Refining an antibody against a CooT family nickel-binding protein

The target, from a Candidatus Jordarchaeia archaeon: MCEFNVKVKEHDGEKEVANDIVYVKLDGEGVTLKDITSKPTKVESAIVSYVNVTSEELHLVKHPLIGAFLKLLSELSSSSNLEDAQASWKAFVKEGERLLSATKHHS

The starting antibody Fv: VH: QVQLQESGPGLVKPSETLSLTCAVSGYSILGDYVWGWIRQPPGKGLEWIGSILQKTITRYNPSLKSRVTISVDTSKNQFSLKLSSVTAADTAVYYCAGNLIEESYLPNWGQGTLVTVSS VL: QSVLTQPPSVSAAPGQKVTISCSGSSSIDEDALFSWYQQLPGTAPKLLIYDNNKRASGIPDRFSGSKSGTSATLGITGLQTGDEADYYCGTIEKKLGNVFGGGTKLEIK

Backbone model:
Amino acid sequence: MCEFNVKVKEHDGEKEVANDIVYVKLDGEGVTLKDITSKPTKVESAIVSYVNVTSEELHLVKHPLIGAFLKLLSELSSSSNLEDAQASWKAFVKEGERLLSATKHHS
Amino acid sequence: QVQLQESGPGLVKPSETLSLTCAVSGYSILGDYVWGWIRQPPGKGLEWIGSILQKTITRYNPSLKSRVTISVDTSKNQFSLKLSSVTAADTAVYYCAGNLIEESYLPNWGQGTLVTVSS
Amino acid sequence: QSVLTQPPSVSAAPGQKVTISCSGSSSIDEDALFSWYQQLPGTAPKLLIYDNNKRASGIPDRFSGSKSGTSATLGITGLQTGDEADYYCGTIEKKLGNVFGGGTKLEIK
């Protein structure tokens, strides 16, 4: 059983956010990390990129669209939340259009 | 249905090592449970001693860390506490406990066993 | 200074309501998760409340928990003589691990 050092890549930066992690859970809008005492560290809008057991590293990638996407998927998985899922879809699309518009202006 | 039962000597001489065992039933010792020890001096509050996950991942209360070892015996489905160099201040009821790693609380406790350090 | 501070005792009459406070030091994170334990005389602690406000299995709804900032509160309504016990709050502190309050004795008069 390994204890992981956790790094988060966001845009052009990478940052260590937790140590001694033995538990990782995707929890609707990001990732919850816990050490042996179950002290939580939450990394919003993030998913696992890769795990390296040999180096004991857990790498996450963080982006605002990830949280929006995970929220949408969680609501779609719940058959009773159609109105919430529709709002989340519109928010996701709006954010994606904003980012794509900003990218066009850099060319 | 995890059940926990402490065992060990009720009397330990000063400067010796306190040694306790917790028998676990209803769950494998090598599962995803964190196993821990808590103590309570007579008439006083609760003090966490330390915890172990699997065989090798341990964490100890900093105030006790230099004297504490927690270990697992997989063949007996048990975990143990050794507390070295005891004094009268180590007289307490000792509890073993267990929780799933995702739980930030202690739902399962043994009945406790009194250990007296005679002076 | 204690990391978690509880009043030494509280008292109330049968049928009444009581609250028990648990004040966290500055080392307790704003997003901390608090638990509450009941210890009847001569017995092991028993989990009442976890994750600030959730009741453990088999705990009646007259027991409740809440959190404000780094402080937690246990509420007990409809007090019964069998509720006379010591009550402990607990949480996880980043350097110390599992920490408990000093305990509060509830007397039913």

Heavy and light chain residues carry the prefixes H: and L:, unprefixed residues belong to the target, and numbering runs sequentially along each chain. Every structure and binding change here comes from a computational model of the interface, not from measurement.

The site centers on the target's K34 to K39, whose loop residues I36 and T37 lie between two strands, and extends to V22, Y23 and the N-terminus. CDR-H2 covers the hydrophobic V22 and I36, CDR-H3 hydrogen-bonds to K34 and S38, and L:D29 forms a salt bridge with K39. Each round mutates the working design, the best so far.

We begin with H:I101R and L:I92R. H:I101 in CDR-H3 rests on V22 and Y23 and makes a backbone hydrogen bond to S38, while L:I92 in CDR-L3 lies along T37, S38 and K39. One would expect this variant to bind far more weakly than the working design. No reliable pose emerges, though two long cations plausibly suit neither a hydrophobic patch nor the neighborhood of K39.

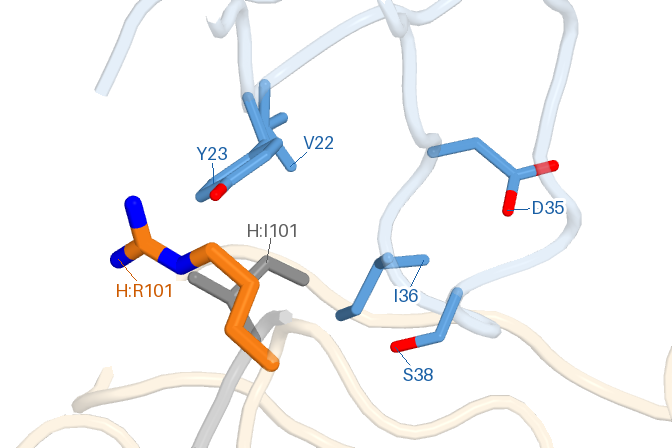
H:I101R beside target V22, Y23, D35, I36 and S38, with the old side chain gray, the new one orange and target residues blue. These views use one predicted model apiece and draw its polar contacts as dashes; only those that persist from model to model count as bonds in the text.

The next round pairs H:S51Q with H:L53N in CDR-H2. The serine only grazes I36, and the leucine sits against V22 and I36. Predicted binding is much weaker than that of the working design. The model cannot place the variant with confidence; polar amides are probably poor cover for these hydrocarbon side chains.

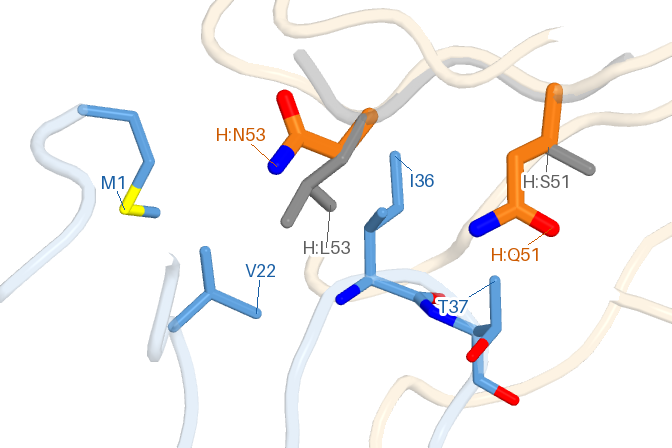
H:L53N and H:S51Q, laid onto the earlier pose, with target M1, V22, I36 and T37.

Now come H:L53W, H:I101T, H:E103L and L:G97Y. The first two positions share V22, H:E103 bonds to S38 through its backbone, and L:G97 brushes T37. The modelled interaction loses a great deal of strength. With four changes and no trustworthy pose, the cause cannot be assigned.

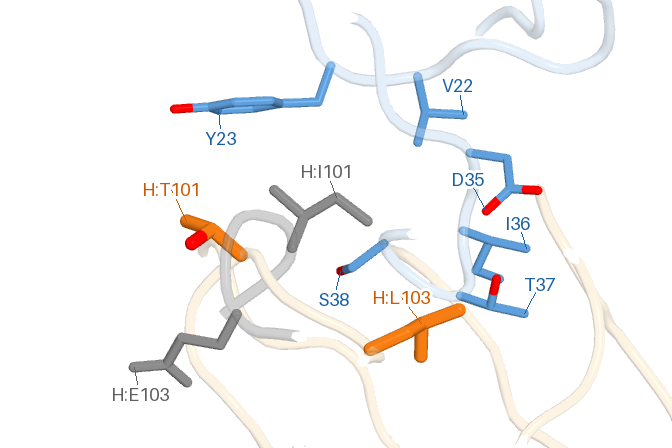
H:I101T and H:E103L, laid onto the earlier pose, with target V22, Y23, D35, I36, T37 and S38.

H:L53Y and H:I57V alter two CDR-H2 residues that meet V22 and I36, with H:I57 also reaching M1 and E3. One would expect the variant to bind about as tightly as the working design. Both new residues keep the same partners. Elsewhere, salt bridges to E3 and K25 appear while two backbone bonds to S38 vanish, perhaps an even trade. The working design stays unchanged.

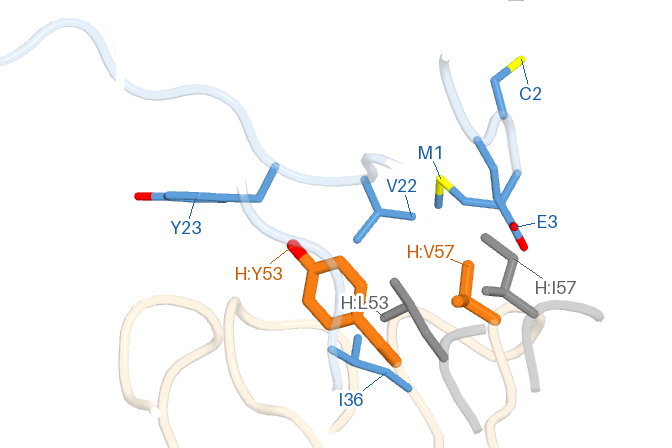
H:I57V and H:L53Y with target M1, C2, E3, V22, Y23 and I36.

Next, H:L53W replaces the leucine over V22 and I36, and L:I92Q the isoleucine along T37 to K39. Binding is computed to be stronger than that of the working design. Both positions retain their partners, and although H:V34 loses its packing on I36, new hydrogen bonds join H:N99 to S38 and H:S104 to K34. Tryptophan offers a broad hydrophobic face and glutamine plausibly suits a polar stretch, but their contributions cannot be separated. Both are carried forward.

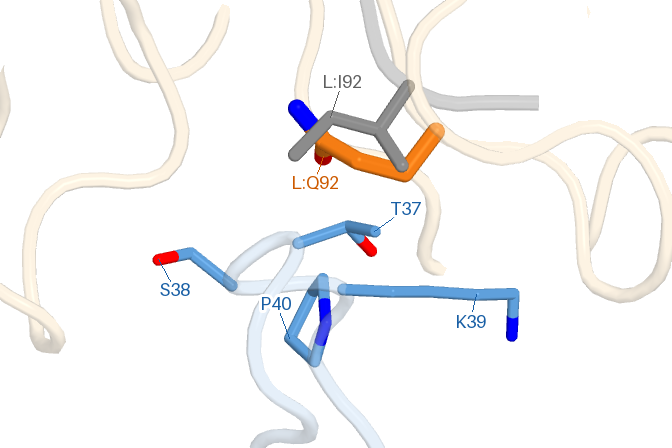
L:I92Q with target T37, S38, K39 and P40.

The following round combines H:R59M, H:E102Y, H:S104T and L:Q92Y. H:R59 in CDR-H2 forms a salt bridge with D35, H:E102 touches Y23 and bonds to K34 through its backbone, H:S104 bonds to K34 and S38, and L:Q92 lines T37 to K39. The predicted interaction weakens sharply. Neutral methionine cannot keep the salt bridge, both of those K34 bonds go, and H:N99 releases S38. Losing so many polar links probably outweighs the threonine's new contact with P40.

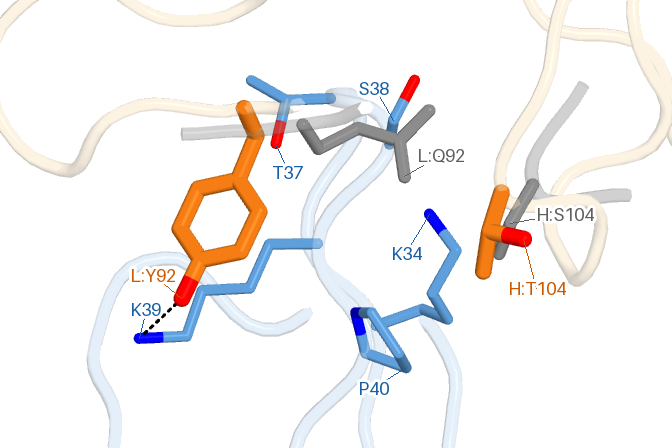
L:Q92Y and H:S104T with target K34, T37, S38, K39 and P40.

H:S51G, H:S104F, L:D31Q and L:N98D follow. Apart from H:S104, bonded to K34 and S38, these residues are peripheral: H:S51 skims I36, L:D31 skims P40 and K42, and L:N98 skims T37. One would expect this variant to bind more weakly than the working design. Phenylalanine reaches P40 but has no hydroxyl, and the serine's bonds disappear, as do those from H:N99 and H:I101 to S38. That eroded network is a likely cause.

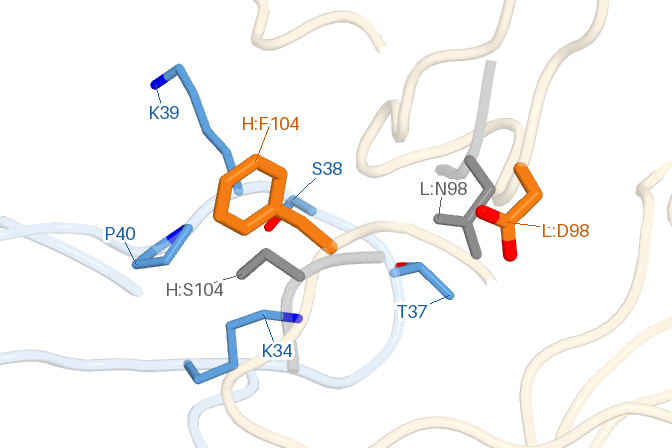
H:S104F and L:N98D with target K34, T37, S38, K39 and P40.

Then H:L106I changes a CDR-H3 residue with no lasting target contact, and L:Q92I restores isoleucine beside T37, S38 and K39. Modelled binding falls below that of the working design. Position H:106 still makes no steady contact, the restored isoleucine misses K39, and the bond from H:N99 to S38 is lost. This hints that glutamine is the better fit, although an indirect effect of H:L106I remains possible.

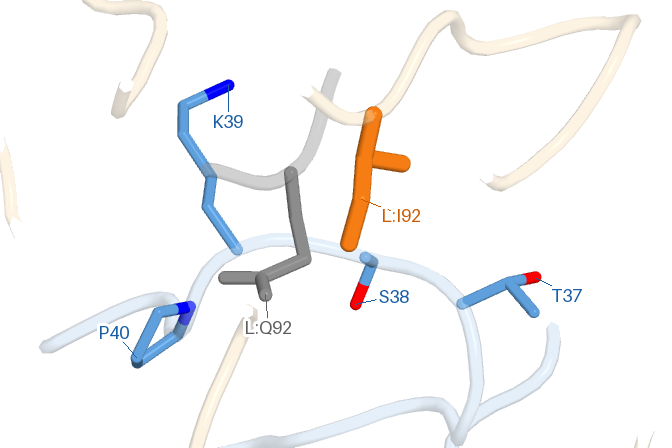
L:Q92I with target T37, S38, K39 and P40.

H:S104V and L:G97A replace the serine bonded to K34 and S38 and the glycine that brushes T37. The interaction is predicted to lose much of its strength, and no dependable pose is found. Valine cannot make the hydroxyl's bonds, and even alanine may restrict a loop that relies on glycine's flexibility.

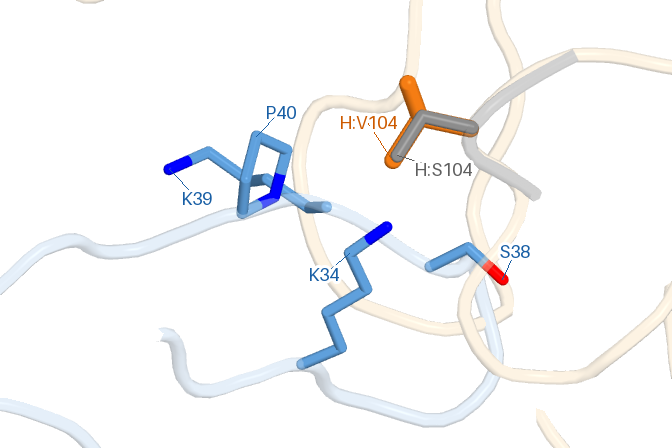
H:S104V, laid onto the earlier pose, with target K34, S38, K39 and P40.

Another round brings H:R59K, L:Q92I, L:K94E and L:N98H. The arginine pairs with D35, the glutamine lines T37 to K39, and L:K94 and L:N98 lightly touch K39 and T37, respectively. One would expect far weaker binding than the working design's. The new lysine bonds to T37 instead of D35, positions L:92 and L:94 both leave K39, and H:N99 lets go of S38. These losses probably add up.

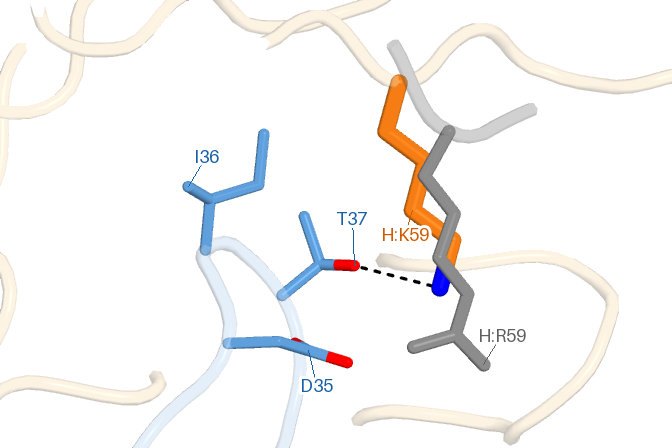
H:R59K with target D35, I36 and T37.

Now H:W53L and H:R59K join H:L106F and L:Q92I. The tryptophan covers V22 and I36, the arginine holds D35, H:L106 has no steady partner, and the glutamine runs along T37 to K39. Computed binding is weaker than that of the working design. Leucine keeps its partners and lysine keeps the salt bridge, but the isoleucine misses S38, and the bonds from H:N99 to S38 and H:S104 to K34 break. Suspicion again falls on L:Q92I, without proof.

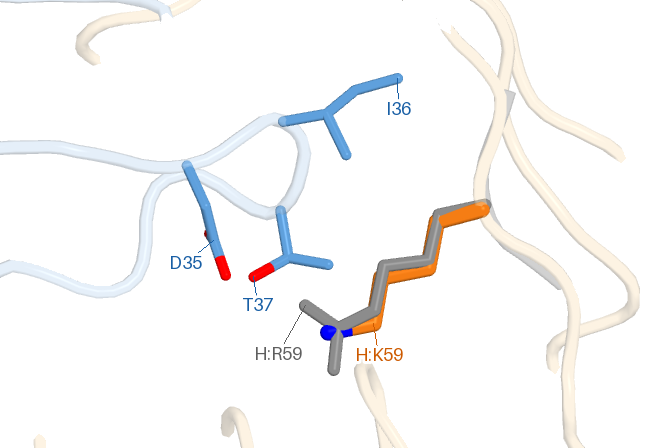
H:R59K beside target D35, I36 and T37.

The next set is H:V34T, H:W53L, H:R59K and H:L106I. H:V34 in CDR-H1 only grazes I36, while the others start as before: on V22 and I36, paired with D35, and without steady contact. The modelled interaction gains strength over the working design. Threonine, similar in shape to valine, packs against I36 and adds a hydrogen bond to its backbone. Leucine also reaches M1, and lysine holds D35. The added bond, with L:Q92 and the S38 network intact, may explain the gain, though no mutation is tested alone. All four are carried forward.

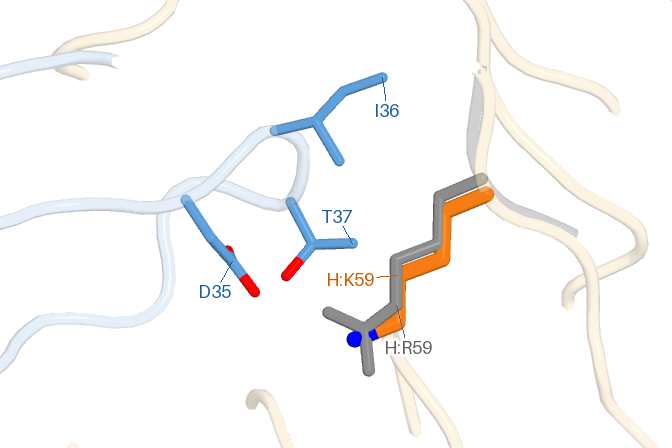
H:R59K and target residues D35, I36 and T37.

In the light chain, L:L33W enlarges a CDR-L1 residue resting on P40, and L:E93T replaces a CDR-L3 residue that skims K39. One would expect this variant to bind far more weakly than the working design. Tryptophan adds contact with K39, and threonine makes a backbone bond with T37. Yet H:T34 loses its bond to I36, H:K59 its salt bridge and H:N99 its bond to S38. Extra light-chain bulk may shift the target away from the heavy chain.

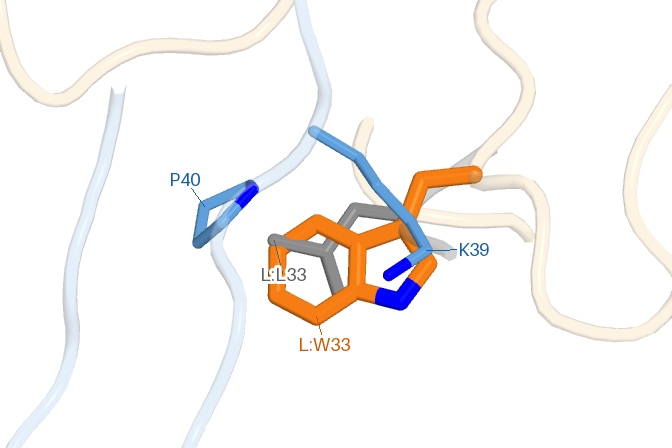
L:L33W with target K39 and P40.

H:N99T and H:E102D shorten two CDR-H3 residues, the first bonded to S38, the second touching Y23 and bonded to K34 through its backbone. Predicted binding is weaker than that of the working design. Aspartate gains salt bridges with K25 and K34, but threonine makes no steady contact, and L:Q92 slips off S38. The new charge pairs apparently fail to make up for the looser hold on S38.

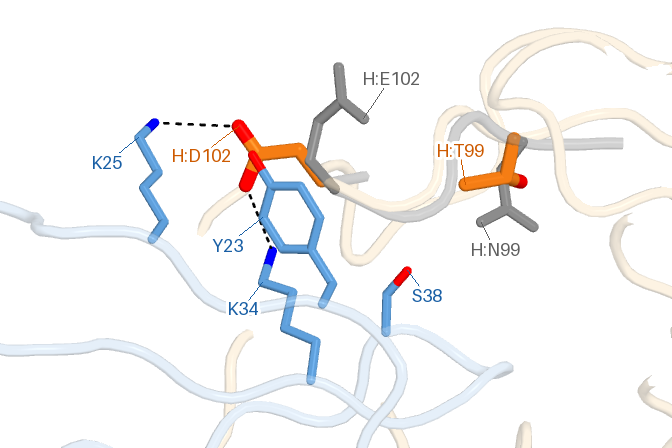
H:E102D and H:N99T with target Y23, K25, K34 and S38.

H:E102T and L:G97R replace the glutamate beside Y23 and K34 and the glycine near T37. The computed interaction loses strength heavily, leaving no credible pose. Removing an acid and adding a base may be unfavorable near the target's lysines. Tyrosine, alanine and arginine at L:97 all accompany an uncertain pose, suggesting a need for glycine, though each comes with other mutations.

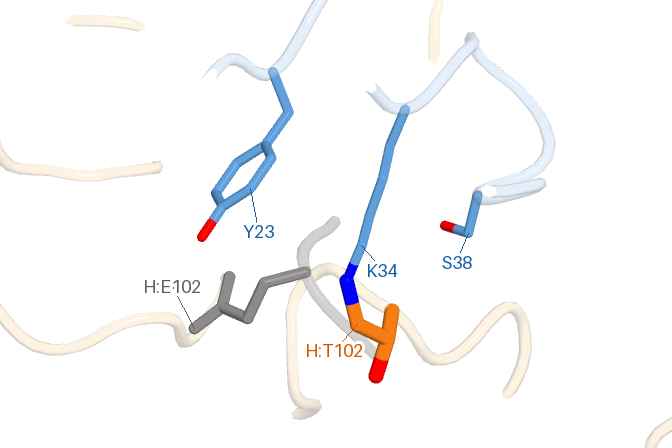
H:E102T, laid onto the earlier pose, with target Y23, K34 and S38.

The best design overall carries H:V34T, H:R59K, H:L106I and L:I92Q, with H:53 back to its original leucine. Its interface is modelled with confidence, and it is predicted to bind far more strongly than the start.

Its sequence: VH: QVQLQESGPGLVKPSETLSLTCAVSGYSILGDYTWGWIRQPPGKGLEWIGSILQKTITKYNPSLKSRVTISVDTSKNQFSLKLSSVTAADTAVYYCAGNLIEESYIPNWGQGTLVTVSS VL: QSVLTQPPSVSAAPGQKVTISCSGSSSIDEDALFSWYQQLPGTAPKLLIYDNNKRASGIPDRFSGSKSGTSATLGITGLQTGDEADYYCGTQEKKLGNVFGGGTKLEIK

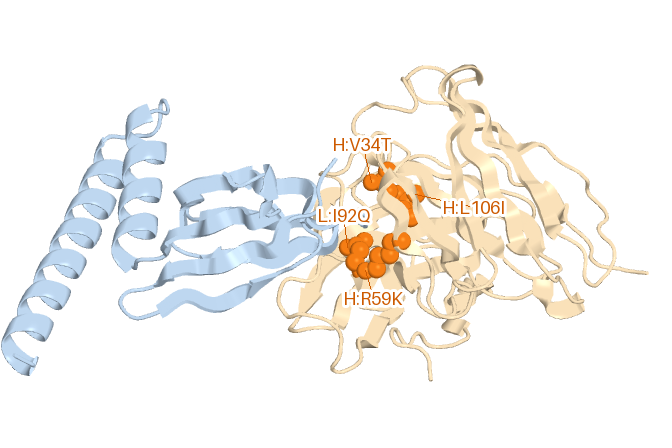
The whole final complex, with the target pale blue, the binder pale orange and side chains that differ from the start as orange spheres.

For this target, the predictions favor hydrophobic cover over V22, Y23 and I36, supplied by H:L53, H:I57 and H:I101, with aromatic rings also tolerated at H:53. Beside that patch they favor a threonine at H:34 to bond to the I36 backbone, a positive side chain at H:59 for D35, and the acidic L:D29 for K39. Around S38 and K34 they favor neutral polar residues, H:N99, H:S104 and L:Q92, backed by main-chain bonds from H:101 to H:103. Once formed, the bond from H:N99 to S38 is missing from every weaker variant that has a reliable pose.

Because the mutations come in groups, the cautions are inferences. The predictions weigh against polar or charged residues on the hydrophobic patch, larger side chains at H:104, L:33 or L:97, replacing H:E102, and gaining peripheral contacts at the cost of the hydrogen bonds around S38.